Target, an Hpt domain-containing protein from the Terrabacteria group (possibly one domain of it): MIVLDELKVVDVSFALDLIGGNDQIYHKVVAVFLENQSHLIEEIEKKLEEDMDEVRILVHTCKGISKNLGSVQLYEVSRLFEDAIIKRNHDLISRYFKQFSSIFSQVLKELKIIQMQNN

Starting binder, a 115-residue nanobody: QVQLVESGGALVQPGGSLRLSCAASGFLVSRYVVRWYRQAPGKEREWVAGMIGFTGLTSYEDSVKGRFTISRDDARNTVYLQMNSLKPEDTAVYYCNVLGSRDYWGQGTQVTVSS

The predicted pose of the binder on its target:
């Protein structure tokens, strides 16, 4: 059983609605994300000064996954961050990266809780 | 059941101020994205302001930036839109929205800015 009331940035019921209520598919999505995306912040940090187009792609990918994880807040901050990158608005890029990092870290924490409770 | 109820719309003079409220139930405003939209007669509904619940990050459409402020009261589960320096162009029905698996909307509250 997944504990929904303690989560702040992940809504499991929201994610299950998107995928037809299949708990096993959702837990596979979570496991793949944790395997492949846990170091995203470090990857972005490396590329912010050198390859803003690659940063945009990384953020866009995270935005695309966010609702399937159950995080509309990660979706929205990713959208704001990507838009700032597209416009090359350096003040907003810095501000939204900080917010993105905060929300992303909380999402990782909550997904690990979800994964542990499934085991 | 997600429910959003807007209030506080009124007739005000240009240059005046008004505070709108959006009382939410069925979800916590501190855990979701709550937004204000508006729709003037004959126009499309447009985004005005938003707040990300976890961090409190606010964002604004360019024409209201500096004049409008989104805020919230977590104890009352209510989001506010403080509108200052109102212009006739701000005349519209104002809607509260929460971003979810689908968008949820309130019924709206009328703001009229006129001499």
């Amino acid at each position: 059983m997944i504990v929904l009331d303690e989560l702040k940035v992940v809504d499991v019921s929201f994610a299950l609605d998107l995928i037809g209520g299949n708990d096993q598919i959702y837990h596979k999505v979570v496991a793949v994300f944790l395997e492949n995306q846990s170091h995203l912040i470090e990857e972005i940090e490396k590329k912010l000064e050198e390859d803003m187009d690659e940063v945009r792609i990384l953020v866009h990918t995270c935005k695309g996954i966010s609702k399937n994880l159950g995080s509309v807040q990660l979706y929205e901050v990713s959208r704001l961050f990507e838009d700032a990158i597209i416009k090359r608005n350096h003040d907003l890029i810095s501000r939204y990266f900080k917010q993105f990092s905060s929300i992303f870290s909380q999402v990782l924490k909550e997904l690990k809780i979800i994964q542990m409770q499934n085991n | 059941q997600v429910q959003l109820v807007e209030s506080g719309g009124a007739l005000v003079q240009p240059g005046g101020s008004l505070r709108l409220s959006c009382a939410a139930s069925g979800f916590l405003v501190s855990r979701y994205v709550v937004r204000w939209y508006r729709q003037a007669p004959g126009k499309e509904r447009e985004w005005v302001a938003g707040m990300i619940g976890f961090t409190g990050l606010t964002s604004y459409e360019d024409s209201v930036k500096g004049r409008f402020t989104i805020s919230r009261d977590d104890a009352r589960n209510t989001v506010y839109l403080q509108m200052n320096s109102l212009k006739p162009e701000d005349t519209a029905v104002y809607y509260c929205n929460v971003l979810g698996s689908r968008d949820y909307w309130g019924q709206g509250t009328q703001v009229t800015v006129s001499s």

The site is mostly helical. Target residues V72, Q73, Y75, E76, V77 and L80 form its middle, with D11, F14 and D17 on one flank, Y96, Q99 and I103 on the other, and the L7–V9 loop at the edge. The starting binder meets it through R31, Y32 and V33 in CDR1, the stretch from I52 to S59 in CDR2, and L99 and S101 in CDR3. Numbering runs sequentially along each chain, with no antibody scheme.

All structures here are computer models, and every effect on binding is a prediction from scoring them, not a measurement. Each trial mutates the template, meaning the best binder so far.

In trial 1, F54L/T55V/G100A/S101G underperforms the starting binder badly in silico. In the template, F54 lies against target K8, V9 and Q106, T55 hydrogen-bonds to target Q99, and S101 touches target F14. The mutations shrink the ring, remove both hydroxyls and add a methyl at position 100. The variant cannot be placed reliably on the target, and the blame cannot be divided among the four.

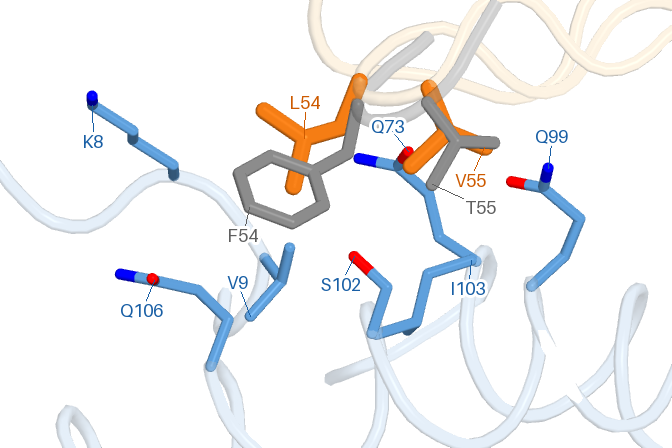
F54L and T55V near target K8, V9, Q99 and I103, with old side chains gray, new ones orange and target residues blue. Only one of the repeated predictions is pictured each time, with dashes for its possible hydrogen bonds; a bond that most other predictions lack is treated as absent in the text.

Trial 2, I52L/F54L/S59R/L99A, is also far inferior by the score. Binder I52 normally rests on target Q73, E76, V77 and I103, S59 on L80, and L99 on V72 and Y75. Reshaping one nonpolar contact, trimming another and putting a long cation beside L80 could each be costly, but no dependable pose emerges to show which.

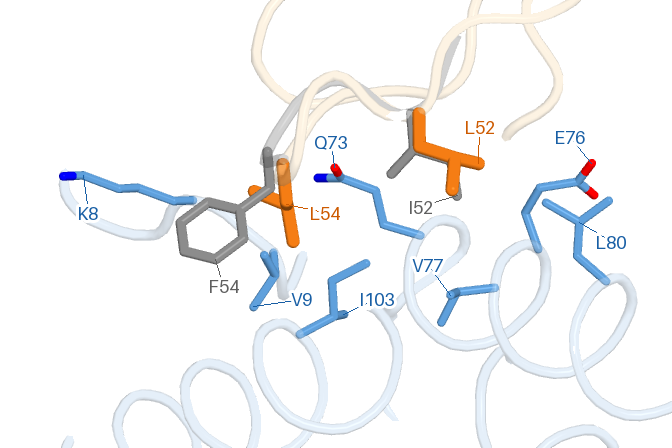
I52L and F54L overlaid on the earlier pose, near target V9, Q73, E76 and V77.

With G100K/S101Y in trial 3, predicted binding is stronger. Binder G100 only grazed target F14 and V72, whereas lysine forms a salt bridge with target D11. Tyrosine keeps the contact that S101 had with target F14 and offers it an aromatic ring. Either change may account for the gain, and both enter the template.

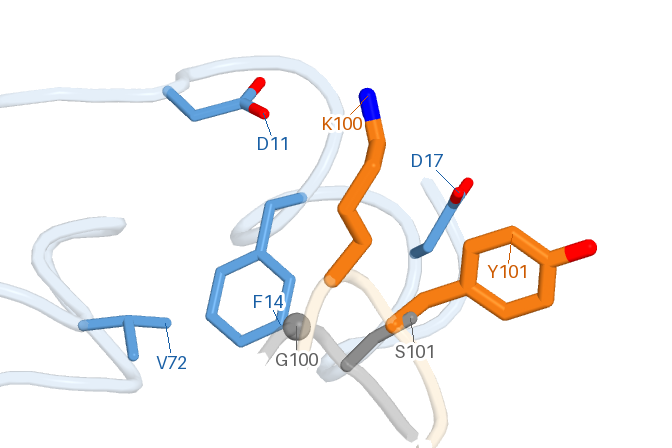
G100K and S101Y with target D11, F14, D17 and V72.

V33A, in trial 4, makes predicted binding much weaker. The valine sits against target V72, Q73 and E76 in the middle of the site, and the alanine variant has no trustworthy pose. Since only two methyl groups are removed, a close fit here seems important.

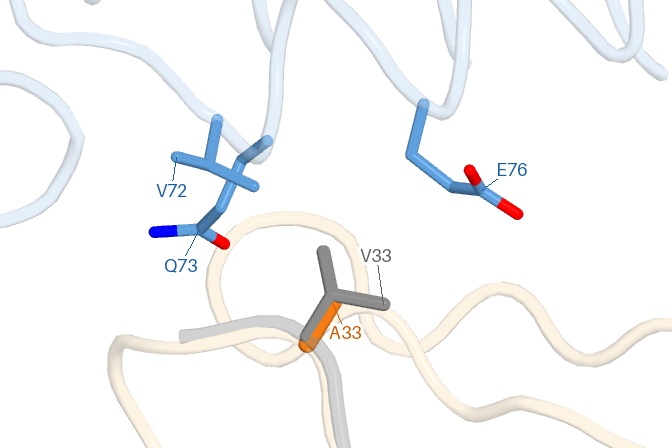
V33A overlaid on the earlier pose, beside target V72, Q73 and E76.

Trial 5 tests G53T/L57F, which underperforms in silico. T53 keeps the backbone hydrogen bond to target Q73 and adds its own, while F57 extends the leucine's contact with target Y96 and Q99 to R95. Elsewhere, binder R31 loses its bond to the target D5 backbone, I52 leaves target Q73, and binder K65 approaches the like-charged target R95. The local gains may come at the expense of the overall fit.

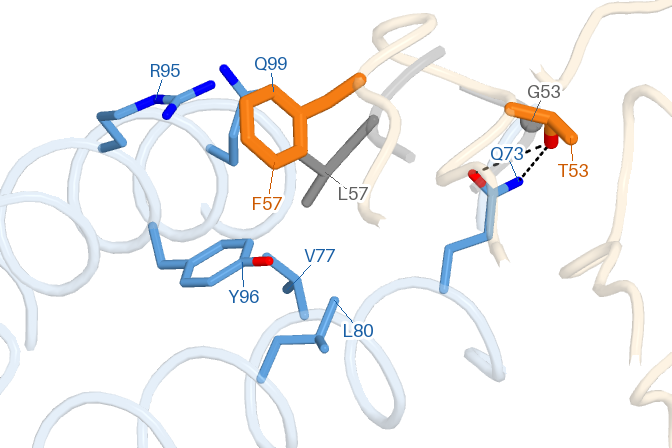
G53T and L57F with target Q73, R95, Y96 and Q99.

R31T in trial 6 is far inferior to the template by the score. The arginine hydrogen-bonds to the backbone of target D5 and L7, and its own backbone bonds to target Q73. Threonine is probably too short to reach D5 and L7, and the model finds no convincing complex.

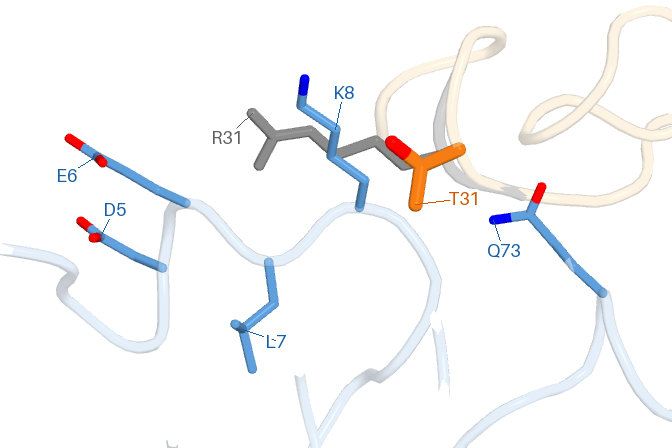
R31T overlaid on the earlier pose, near target D5, L7 and Q73.

In trial 7, R31Y likewise gives much weaker predicted binding and no reliable placement. Tyrosine is large, but it lacks arginine's flexibility, charge and multiple hydrogen-bond donors. The two substitutions together suggest that this template relies on arginine's reach to the target backbone, which bulk alone does not replace.

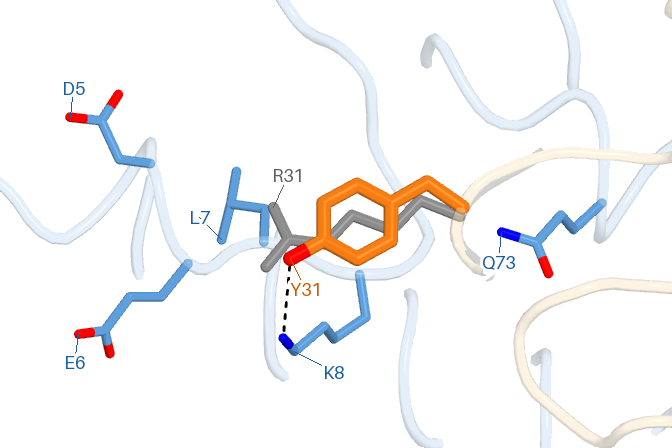
R31Y near target D5, L7, K8 and Q73.

Trial 8, S30R/Y32F/F54L/Y101L, underperforms by a wide margin in silico. Binder S30 has no lasting contact to lose, but Y32F removes the hydroxyl that bonds to target D11. The leucines replace rings lying against target K8, V9, I103 and Q106 (position 54) and F14 (position 101). The resulting pose is too uncertain to single out a cause.

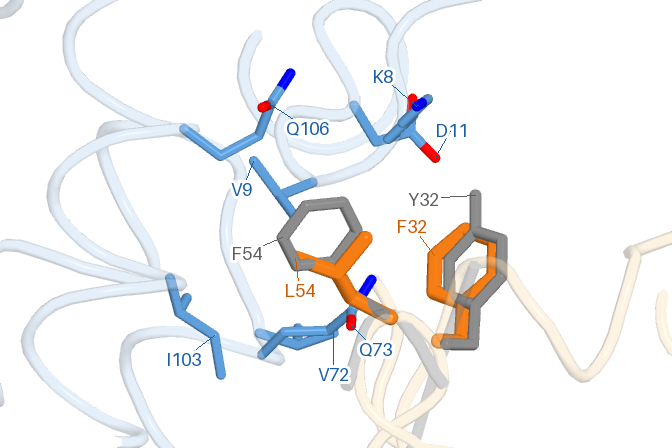
Y32F and F54L with target K8, V9, D11 and I103.

Predicted binding is much weaker for Y32L/I52T/G53A/L99I in trial 9. Binder Y32 can no longer bond to target D11, and a smaller, polar residue replaces I52 over target V77 and I103. The changes at G53 and L99 alter the shape beside target Q73 and V72. Any of these could disturb the fit, and no credible complex results.

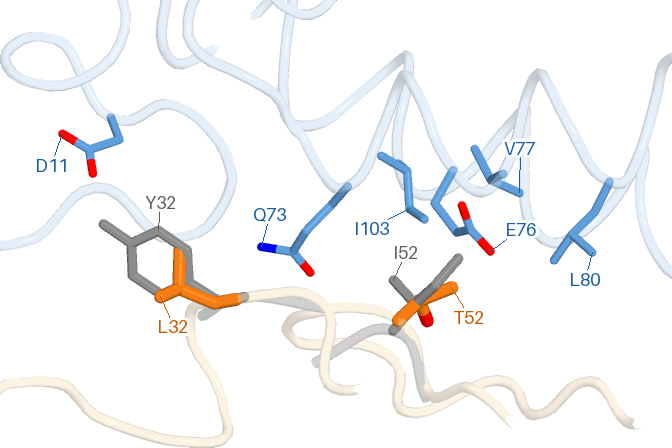
Y32L and I52T overlaid on the earlier pose, near target D11, Q73, V77 and I103.

Y32Q/I52N/F54W/L57H, in trial 10, is far inferior by the score. It makes the binder's nonpolar contacts at 52 and 57 polar, enlarges the ring beside target K8 and V9, and replaces the tyrosine at target D11. Burying polar groups against a residue such as target V77 is generally costly, though without a settled pose that explanation is tentative.

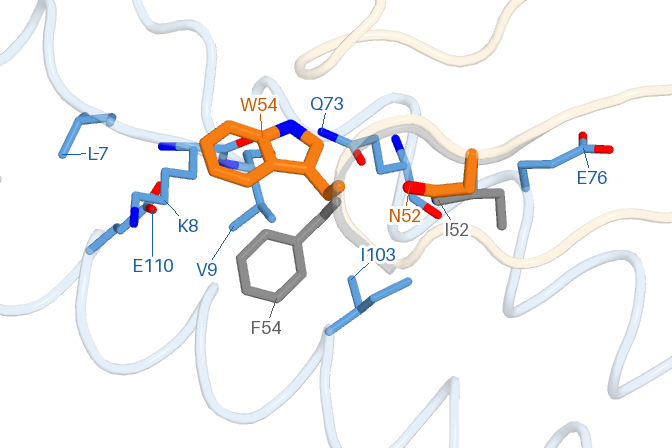
I52N and F54W overlaid on the earlier pose, near target K8, V9, Q73 and E76.

Trial 11, Y32V/F54Q/L57W/Y101T, underperforms in silico. V32 gives up target D11 and only brushes Q73. Q54 keeps target K8 and V9 but loses I103 and Q106, W57 moves from target Y96 toward K98 and S102, and T101 still touches target F14. The backbones at binder 53 and 54 lose their hydrogen bonds to target Q73, as does T55 to target Q99. These losses plausibly outweigh new contacts with target L80 and Y96.

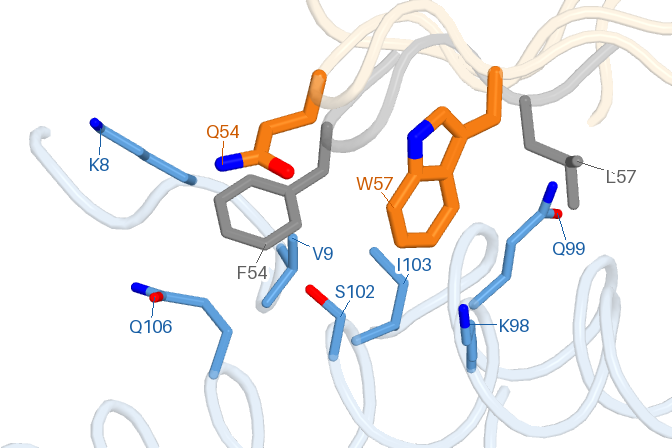
F54Q and L57W with target K8, V9, K98, Q99 and S102.

V34M in trial 12 scores about level with the template and is not kept. Neither side chain makes a persistent target contact, as expected for a position that usually points into the nanobody core. A new contact between binder R31 and target E6 brings no clear benefit.

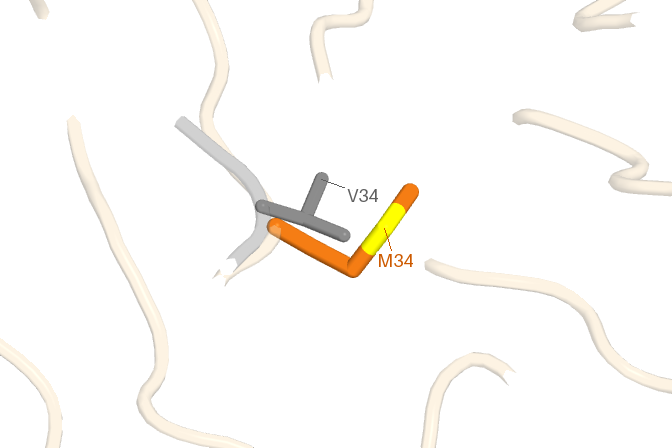
V34M, with no target residue close enough to be drawn.

For S30P/L57F in trial 13, predicted binding is weaker. P30 only skims target Q73, and F57 again adds target R95 to Y96 and Q99. Binder I52 comes away from target Q73 and E76, and F54 from target I103. Both L57F variants loosen I52, which hints that the ring displaces CDR2, although L57F is never tested alone.

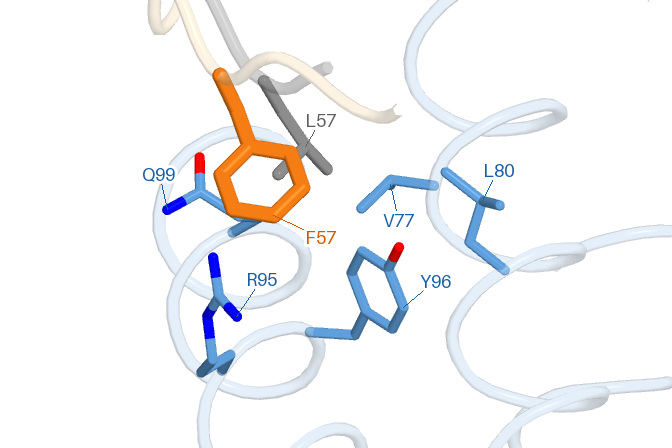
L57F near target R95, Y96 and Q99.

In trial 14, F54G outperforms the template in silico and is carried forward. The ring's contacts with target K8, V9, I103 and Q106 dwindle to a glancing touch on K8, and the pose shifts. Binder W47 now meets target L80, and L57 reaches target I103. The gain survives the loss of R31's bonds to target D5 and L7, the loss of Y32's packing against D11, and the approach of binder K65 to target R95. Glycine may let CDR2 settle in a way that larger residues do not, but the leucine, tryptophan and glutamine variants all carry other mutations.

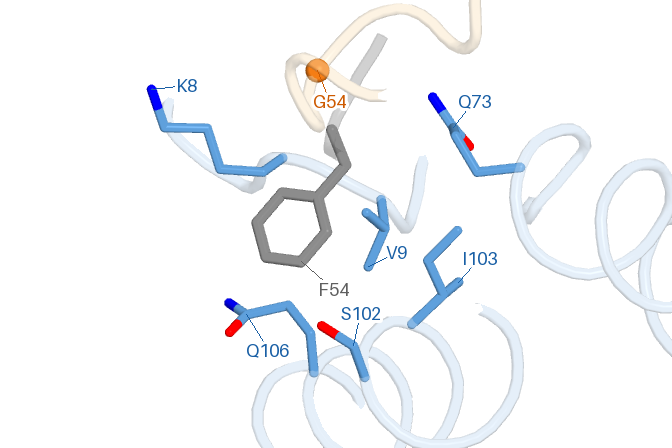
F54G with target K8, V9, Q73, I103 and Q106.

Trial 15, Y32G/V34A/T55V/G56D, is superior by the score, and all four mutations join the template. In the shifted pose Y32 lay against target F14, a contact that glycine gives up. V55 keeps threonine's contact with target I103 and drops the one with Q73, while positions 34 and 56 make no stable contact before or after. A nonpolar valine should suit I103, but the contacts do not clearly explain the gain. T55V also appeared in trial 1, with different partners and a different template.

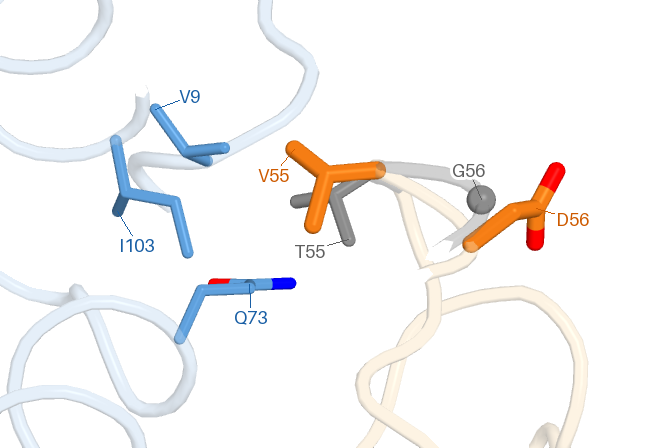
T55V and G56D near target V9, Q73 and I103.

Y101F in trial 16 makes predicted binding much weaker. By this stage the tyrosine rests against target F14 and D17 and hydrogen-bonds to D17. Phenylalanine keeps only F14, and binder L99 also loses target K67, while I52 gains target I103. The only chemical difference is a hydroxyl, so its bond to D17 probably anchors CDR3.

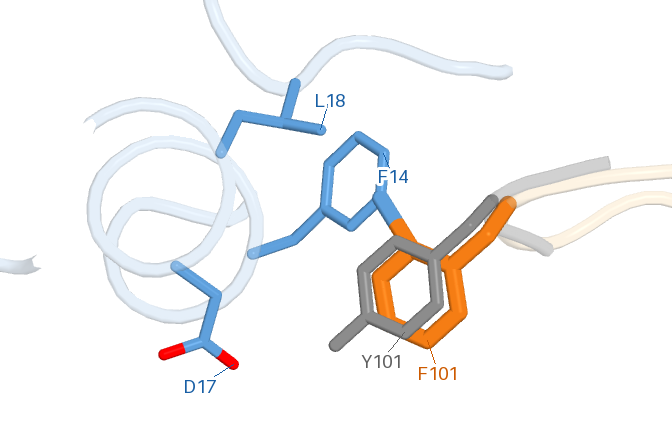
Y101F with target F14, D17 and L18.

In trial 17, R35G underperforms heavily in silico. The arginine forms a salt bridge with target E76 while lying near target R79, and without it no reliable pose is found. The bridge appears to be worth more than the nearby repulsion costs, though glycine could also destabilize the binder's strand.

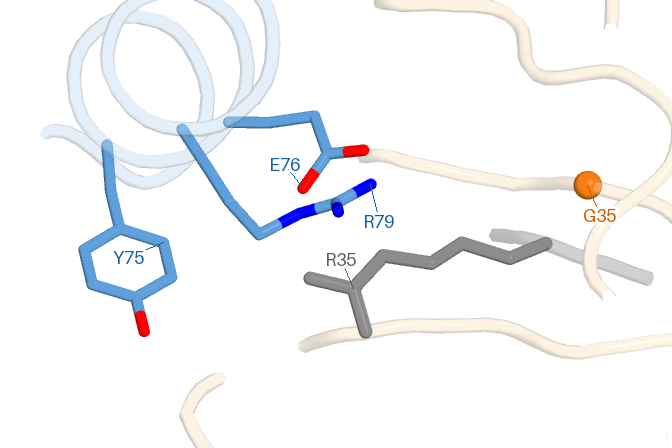
R35G near target Y75, E76 and R79.

The best design overall is the trial 15 binder, carrying Y32G/V34A/F54G/T55V/G56D/G100K/S101Y. It far outperforms the start in silico, and its modelled interface is of moderate confidence.

Final sequence: QVQLVESGGALVQPGGSLRLSCAASGFLVSRGVARWYRQAPGKEREWVAGMIGGVDLTSYEDSVKGRFTISRDDARNTVYLQMNSLKPEDTAVYYCNVLKYRDYWGQGTQVTVSS

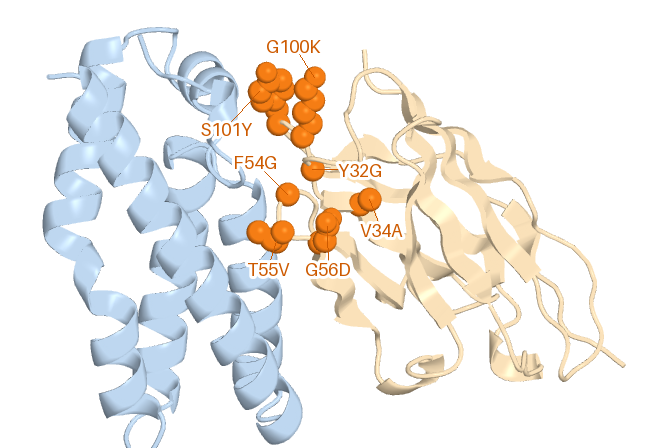
The whole final complex, with the target pale blue, the binder pale orange and side chains that differ from the start as orange spheres.

The predictions favor a binder that covers the middle of the site with aliphatic side chains: V33 on target V72 and E76, I52 on Q73, E76 and V77, and L99 on K67, V72 and Y75. On one flank, binder V55 and L57 cover target I103, with L57 also on Q99, while W47 meets target L80 and S59 meets Y96. Of these, only V33 is tested by a single mutation.

The favored polar contacts are an arginine at binder 35 for target E76, a tyrosine at 101 for target F14 and D17, and backbone hydrogen bonds from 31 and 53 to target Q73. Arginine is preferred at 31, though that was tested only before the pose shifted. K100 is retained, but its salt bridge to target D11 is absent from the final model. Glycine is favored over phenylalanine at 54, and position 34 appears tolerant.

The predictions argue against trimming V33 or R35 and against removing the Y101 hydroxyl. Less firmly, because they come only in combinations, aromatic residues at 57 and replacements for I52 are also best avoided.